# Designing a minibinder against a viral clamp loader subunit

The binder covered a largely helical surface of a viral clamp loader subunit, where nonpolar side chains and exposed backbone were bordered by charged groups. All structures and binding effects described here were computed, and none was tested experimentally.

Target sequence: MTLFDWLKELTGKKRDWGSFTDKEKESFNPYMVNRFISMHQPFAELANYVQTIPYTEKEKYYRVYCGLLPKQNVWLKYIKSSMKQPNKKLLETIASLYEISTAQAVDWVNILDKKYIKEALLQQGLQKDEIKELFK

Starting binder, 94 residues: MEDREEDEEKDDDKEDDKDLKEVEKIYDKIVEKFEKKLDENGPNDFDELIEELKEVRDEFYDEMDKLDGDDPEVQKLFIKFLVRILKKVIKIII

The predicted pose of the binder on its target:
């Protein structure tokens, strides 16, 4: 499971930790999840307190965040209000490349790390200069 | 003329302030109930702590669904009470 898969889990299905395979559990990275959540101003203080749990305590991290984080619809509501609107051309490009709605593209850009989005766009064949213009 | 903007504006402004203060009281009561339950009947294990957390989360977010999430004051209330819940949970975990 990727970081994005875990973030969707924490805000969606919130499955029992025991339902994951050992390989899936190994892919859960409390540091990266906590860092991603801390990038959103409304949740920065929350993430600061969660990080007092040792990063080796993966099950505790997962279950605490499952208990604290809202479902995706409420989560998107608070993220949207805390973030700047993304570049319109960036949104249209993402929506076209991944065959998703513009609203879904807004959610992706506001939730995902810019480095991850840039890397994904490179893999889709965009040039560095094109990507730089989309993030201006 | 009874529906003049002056009356609507005053009522809306007063109702908005009252709503936020009432919501704060509701959240305080929800979190107090959670804190008191943990203090009096401390969880026997982590599983019970998480079940209590899930219950307080559900009550808390049910009330948050009624509010405008774009409002900065709503966001401050949201985070204030999430942090309070988390502080209690962390004291038990650590």
């Amino acid at each position: 499971m990727t970081l994005f898969d875990w973030l969707k889990e924490l805000t969606g299905k919130k499955r029992d930790w025991g339902s994951f395979t050992d390989k899936e559990k190994e892919s859960f990275n409390p540091y990266m999840v906590n860092r991603f959540i801390s990038m959103h101003q409304p949740f920065a203080e929350l993430a600061n307190y969660v990080q007092t749990i040792p990063y080796t305590e993966k099950e505790k991290y997962y279950r605490v965040y499952c208990g604290l984080l809202p479902k995706q619809n409420v989560w998107l509501k608070y993220i949207k209000s805390s973030m700047k609107q993304p570049n319109k051309k960036l949104l249209e490009t993402i929506a076209s490349l991944y065959e998703i709605s513009t609203a879904q593209a807004v959610d992706w850009v506001n939730i995902l790390d810019k480095k991850y989005i840039k890397e994904a766009l490179l893999q889709q064949g965009l040039q560095k200069d094109e990507i730089k213009e989309l993030f201006k | 003329m009874e529906d003049r903007e002056e009356d609507e504006e005053k009522d809306d402004d007063k109702e908005d302030d009252k709503d936020l203060k009432e919501v704060e009281k509701i959240y305080d009561k929800i979190v107090e109930k959670f804190e008191k339950k943990l203090d009096e009947n401390g969880p026997n294990d982590f599983d019970e702590l998480i079940e209590e957390l899930k219950e307080v989360r559900d009550e808390f977010y049910d009330e948050m669904d009624k509010l405008d999430g774009d409002d900065p004051e709503v966001q401050k209330l949201f985070i204030k009470f999430l942090v309070r819940i988390l502080k209690k949970v962390i004291k038990i975990i650590i």

Binder helix 2 lay along the target stretch from K60 to P70, while helix 3 mainly covered the stretch from P42 to T52. All mutations were in the binder, and each design was built from the best design so far.

## Design 1: I79V

I79, in helix 3, rested against target P42 and F43. For this binder, I79V was predicted to be binding-neutral, and it was not kept. The shorter valine reached only P42, while binder L53 gained target L68 and binder Y61 gained target V74. These gains may have offset the loss.

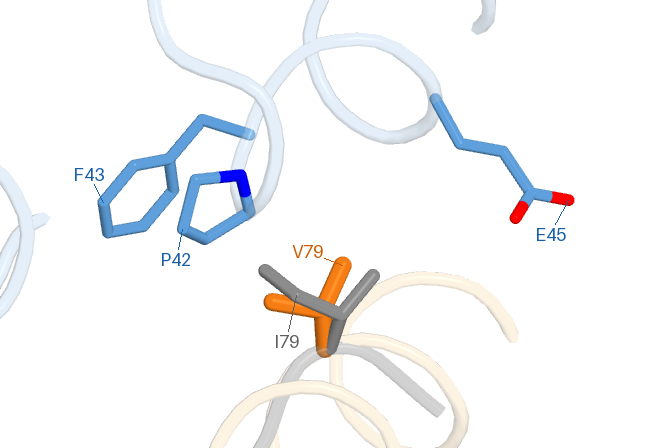
I79V beside target P42, F43 and E45, with the old side chain gray, the new one orange and target residues blue. Throughout, dashed lines are the polar contacts of just the one model drawn; only those that persist from model to model count as bonds in the text.

## Design 2: L53Y/D65E

In helix 2, L53 lay against target G67, and D65 grazed target V74 and K77. Following L53Y/D65E, the target was predicted to be bound less well than by the starting binder, which remained the best. No reliable binding arrangement emerged. Glycine lets a helix approach closely, so tyrosine may have been too bulky here, although D65E could also have contributed.

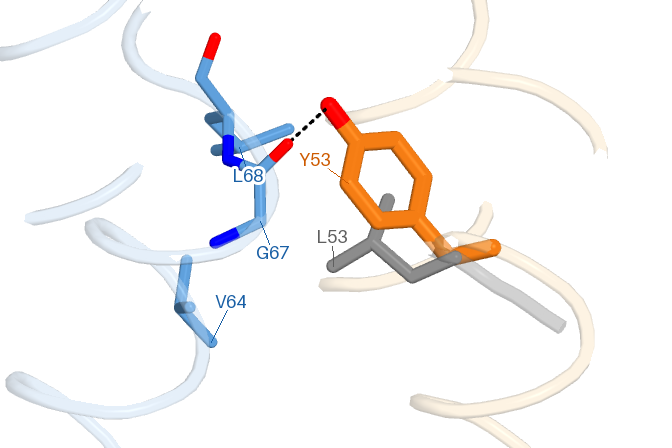
L53Y with target V64, G67 and L68.

## Design 3: D70Y/I90L

Loop residue D70 brushed target K77 and S81, and I90 in helix 3 contacted target Y49. Adopting D70Y/I90L gave a predicted improvement in binding, and both mutations were carried forward. Y70 lay against target K77 and K80, while L90 reached target I53 as well as Y49. Either could have helped, since an aromatic ring can cover the hydrocarbon part of lysine, and leucine's different branching may have suited the nonpolar patch.

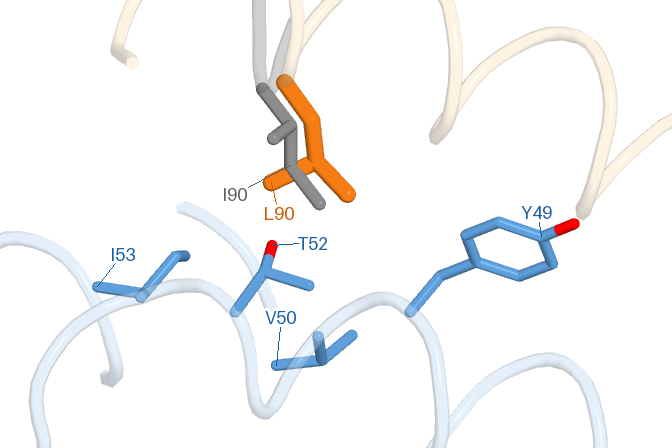
I90L with target Y49, V50, T52 and I53.

## Design 4: Y61I/M64K

In helix 2, Y61 hydrogen-bonded to the backbone of target L68 and touched L69 and P70, while M64 contacted target Y78. The Y61I/M64K variant was predicted to bind more tightly and became the best design so far.

I61 retained only P70, and K64 had no lasting partner. Binder F46 lost target V64, and binder Q75 and F78 lost target Y78. However, binder R57 gained hydrogen bonds to the backbone of target G67 and L69. Removing the tyrosine ring may have let the arginine settle there, though the two mutations were not tested separately.

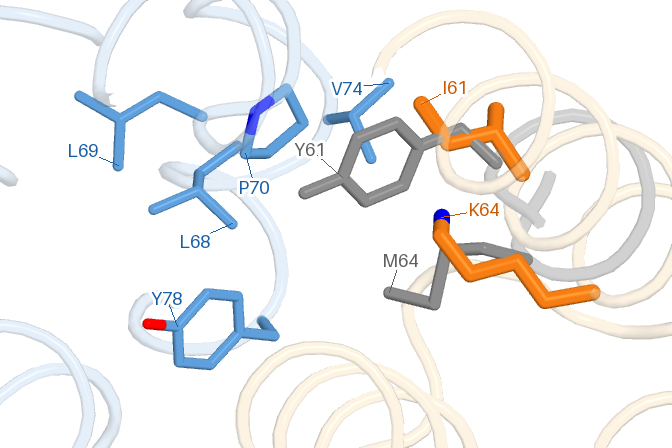
Y61I/M64K with target L68, L69, P70, V74 and Y78.

## Design 5: I50N/P72Q

I50, in helix 2, covered target R63 and V64, whereas P72 in helix 3 had no persistent target contact. Following I50N/P72Q, the complex showed severely impaired binding in the prediction, and the pair was discarded. The binder could not be placed with confidence. Polar asparagine was probably a poor partner for valine and the hydrocarbon stem of arginine, but losing the proline may also have mattered.

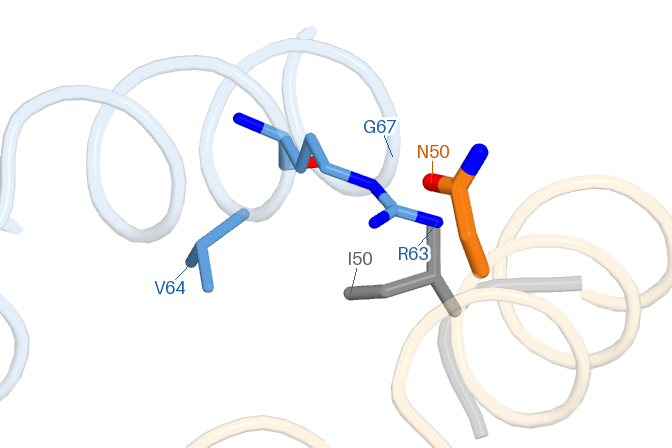
I50N with target R63, V64 and G67.

## Design 6: K54S/Q75M

K54 in helix 2 only skimmed target G67, and Q75 in helix 3 no longer had a stable partner. The binder with K54S/Q75M was expected to bind more avidly than the best design so far, and replaced it. S54 still just grazed G67, while M75 met target Y78. Flexible, nonpolar methionine suits an aromatic ring, which offered a plausible explanation without excluding a contribution from serine.

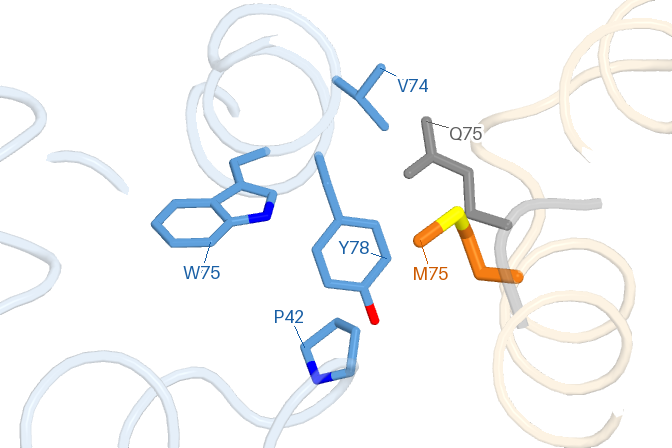
Q75M with target P42, V74, W75 and Y78.

## Design 7: R57H/L86M

R57 hydrogen-bonded to the backbone of target C66, G67 and L69, despite the nearby positive charge of target K14. L86, in helix 3, sat among target L46, Y49, V50 and L68. For this binder, R57H/L86M was predicted to hinder binding greatly and was rejected.

H57 kept only the hydrogen bond to L69, probably because histidine lacks arginine's reach and array of donors. M86 added target V64, but the binder's end loosened, with I93 losing its backbone hydrogen bond to target K60 and I94 leaving target T52 and I53. Either mutation could have been responsible.

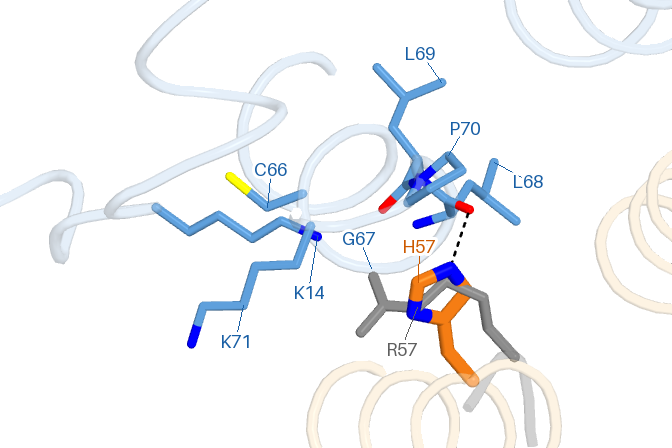
R57H with target K14 and residues C66 through K71.

## Design 8: R57F/V83Y

R57 gripped the target backbone around G67, and V83 in helix 3 contacted target E45, L46 and Y49. Following R57F/V83Y, the target was predicted to be bound far more weakly, so neither mutation was retained. Modeling found no convincing complex. Phenylalanine's side chain cannot donate arginine's hydrogen bonds, and tyrosine may have crowded the site at 83.

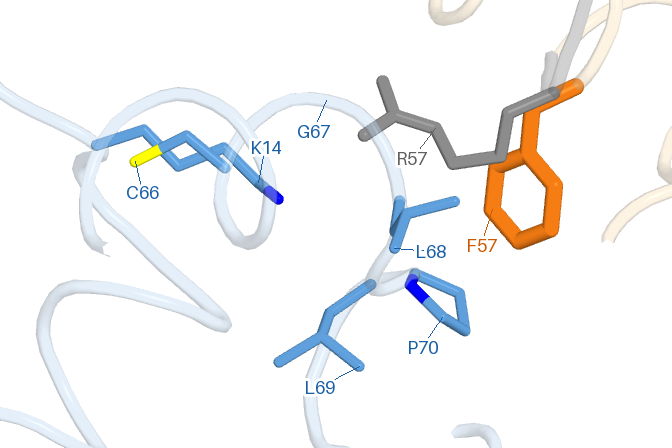
R57F laid onto the earlier design's pose, with target K14 and residues C66 through P70.

## Design 9: I50R/K87Q

I50 rested on target R63 and V64, while K87 in helix 3 lay against target Y49 and hydrogen-bonded to it. Taking on I50R/K87Q brought a large predicted loss of binding, and the pair was dropped.

Q87 preserved both interactions with Y49, and binder I85 gained target L68. R50 left V64, touched target K14, R63 and C66, and hydrogen-bonded to the backbone of K14 and R15. Trading a nonpolar contact for a positive charge among other positive charges was the likelier cause, consistent with the result for polar asparagine at this position.

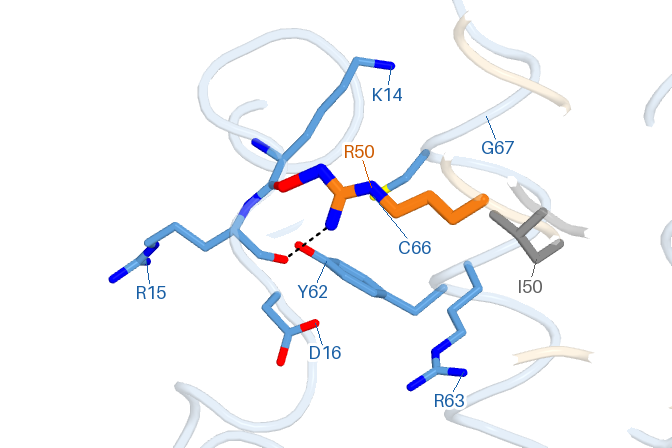
I50R with target K14, R15, Y62, R63, C66 and G67.

## Design 10: L82T/I94M

L82 in helix 3 contacted target L46, and the terminal I94 covered target T52 and I53. The L82T/I94M variant was predicted to bind more loosely and was set aside. T82 touched target L46 and L68, while M94 shifted to target I53 and P54. The contacts alone did not explain the decline, although threonine is less hydrophobic than leucine and less favorable in a helix.

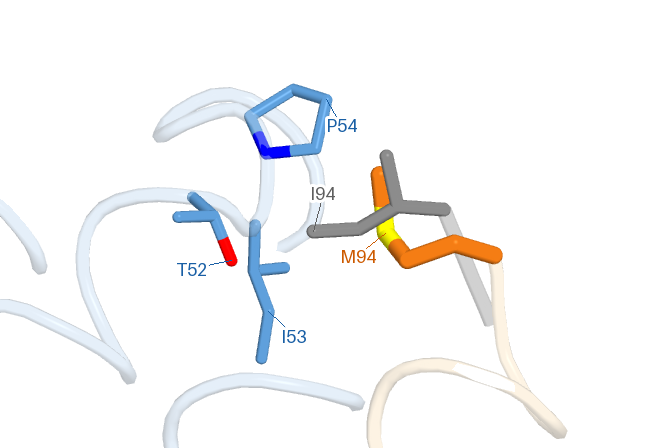
I94M with target T52, I53 and P54.

## Design 11: S54L

S54 made only glancing contact with target G67. Following S54L, the modeled complex showed greatly impaired binding, and serine was retained. No dependable placement was found to explain why. Because the long lysine had been accommodated earlier, size alone seemed insufficient, and leucine's branched shape or lack of polarity may have been at fault.

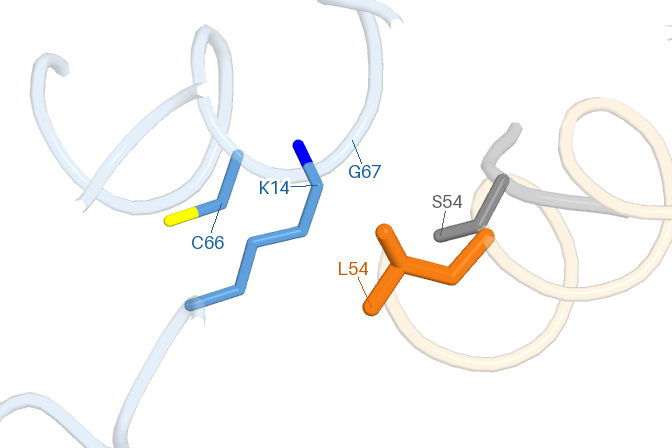
S54L with target K14, C66 and G67.

## Design 12: F46Q/R57I

F46 in helix 2 lay across target K60 and R63, and R57 bonded to the backbone of target C66, G67 and L69. The binder with F46Q/R57I was expected to bind far less avidly and was not pursued. Its position on the target was uncertain. The pair removed both an aromatic surface and arginine's hydrogen-bond donors, and either loss could have been costly.

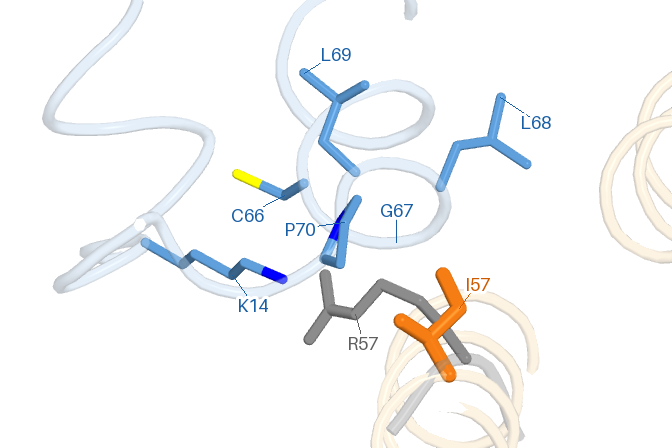
R57I with target K14 and residues C66 through P70.

## Design 13: L82Y/L86F

L82 touched target L46, and L86, a helical turn away, nestled among target L46, Y49, V50 and L68. For this binder, L82Y/L86F was predicted to hinder binding severely, so both leucines stayed. No trustworthy arrangement was obtained. Two rigid rings may have overfilled a patch that suited leucine's shape.

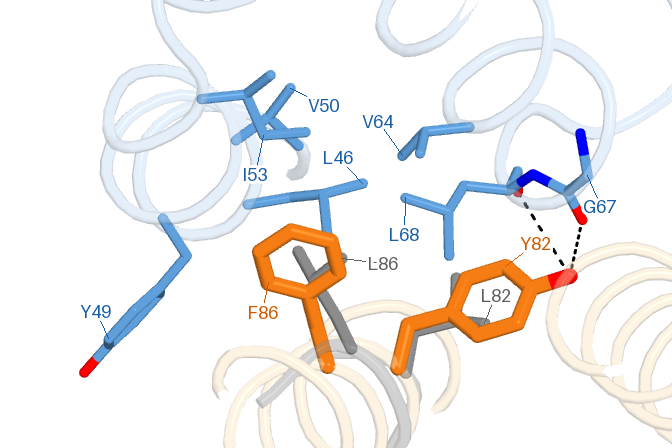
L82Y/L86F with target L46, Y49, V50, I53, V64, G67 and L68.

## Design 14: V83I

V83 sat against target E45, L46 and Y49. Following V83I, the target was predicted to be bound better than by the best design so far, and the mutation was kept. I83 had the same partners, so its extra carbon probably filled the site more snugly. The gain came even though binder Y70 lost target V74 and K77, and binder M75 lost target Y78.

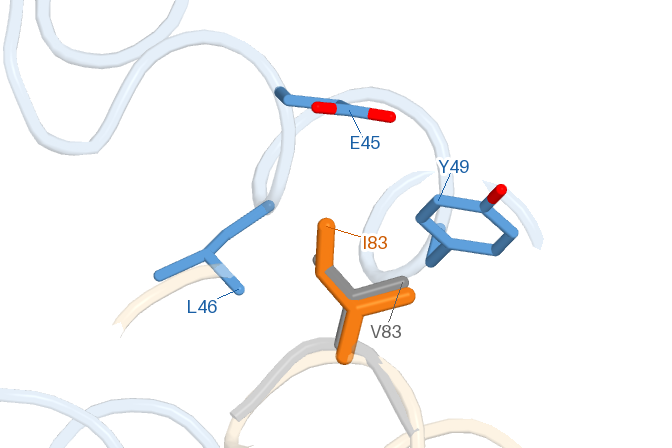
V83I with target E45, L46 and Y49.

## Design 15: F46I/P72L

F46 now covered target K60, R63 and V64, while P72 had no consistent partner. Adopting F46I/P72L gave a large predicted loss of binding, and the pair was rejected. I46 only brushed K60 and R63. Binder L72 and M75 gained target Y78, and binder L86 gained target L46, without compensating. A broad ring probably covered the long basic side chains better than isoleucine did, although replacing the proline remained another possible cause.

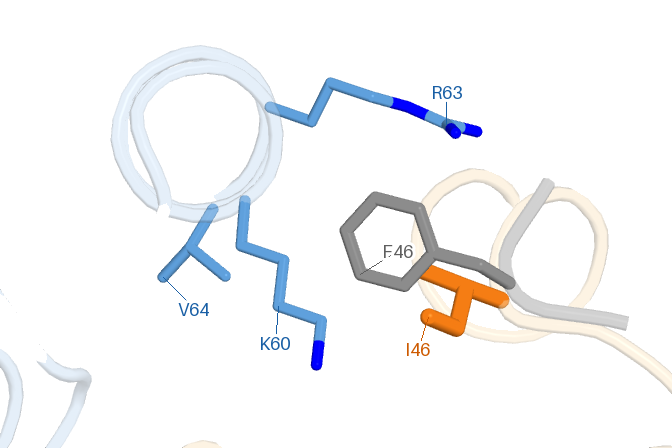
F46I with target K60, R63 and V64.

## Design 16: L53Q/L86M

L53 lay against target G67, and L86 contacted target Y49, V50 and L68. The L53Q/L86M variant was predicted to bind much more loosely and was discarded. Q53 hydrogen-bonded to the backbone of target V64 and touched G67 and L68. M86 added target L46 as binder L82 lost it, and binder K87 regained a hydrogen bond to target Y49. Burying a polar amide may have cost more than these contacts returned, and methionine may have fitted less well than leucine.

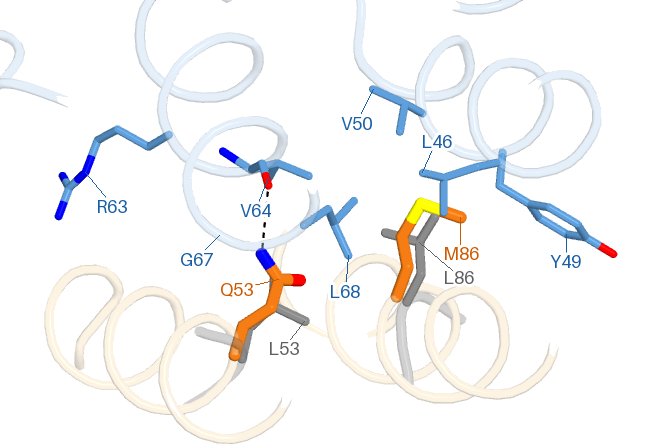
L53Q/L86M with target L46, Y49, V50, R63, V64, G67 and L68.

## The resulting binder

Design 14 was the best overall, carrying K54S/Y61I/M64K/D70Y/Q75M/V83I/I90L. It had a confidently modeled interface and was predicted to bind far better than the starting binder.

Final sequence: MEDREEDEEKDDDKEDDKDLKEVEKIYDKIVEKFEKKLDENGPNDFDELIEELSEVRDEFIDEKDKLDGYDPEVMKLFIKFLIRILKKVLKIII

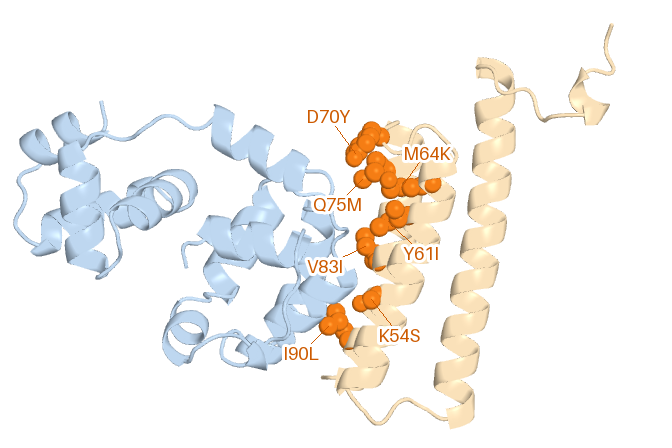
The final complex, with the target pale blue, the binder pale orange and side chains that differ from the start as orange spheres.

## What the target wanted

Along binder helix 2, the predictions favored aromatic F46 and aliphatic I50 over target R63 and V64, with D47 forming a salt bridge to R63. They also favored leucine at 53 against target G67, and arginine at 57 to bond with the backbone of target C66, G67 and L69. Every design that replaced R57 fared far worse, though each carried a second mutation.

Along helix 3, they favored a ridge of aliphatic side chains, with L82, I83, L86 and L90 covering target L46, Y49, V50, I53 and L68. Binder M75 and I79 extended it toward target P42, and I93 and I94 toward target I53. Valine was tolerated at 79, while isoleucine beat valine at 83.

Single mutations argued directly against leucine at binder position 54. Paired mutations argued, less conclusively, against polar residues at 50, 53 and 82, aromatic rings at 53, 82, 83 and 86, methionine at 86, and replacing F46 or P72. Overall, the predictions favored well-fitted nonpolar side chains and intact arginine–backbone hydrogen bonds over simply adding contacts.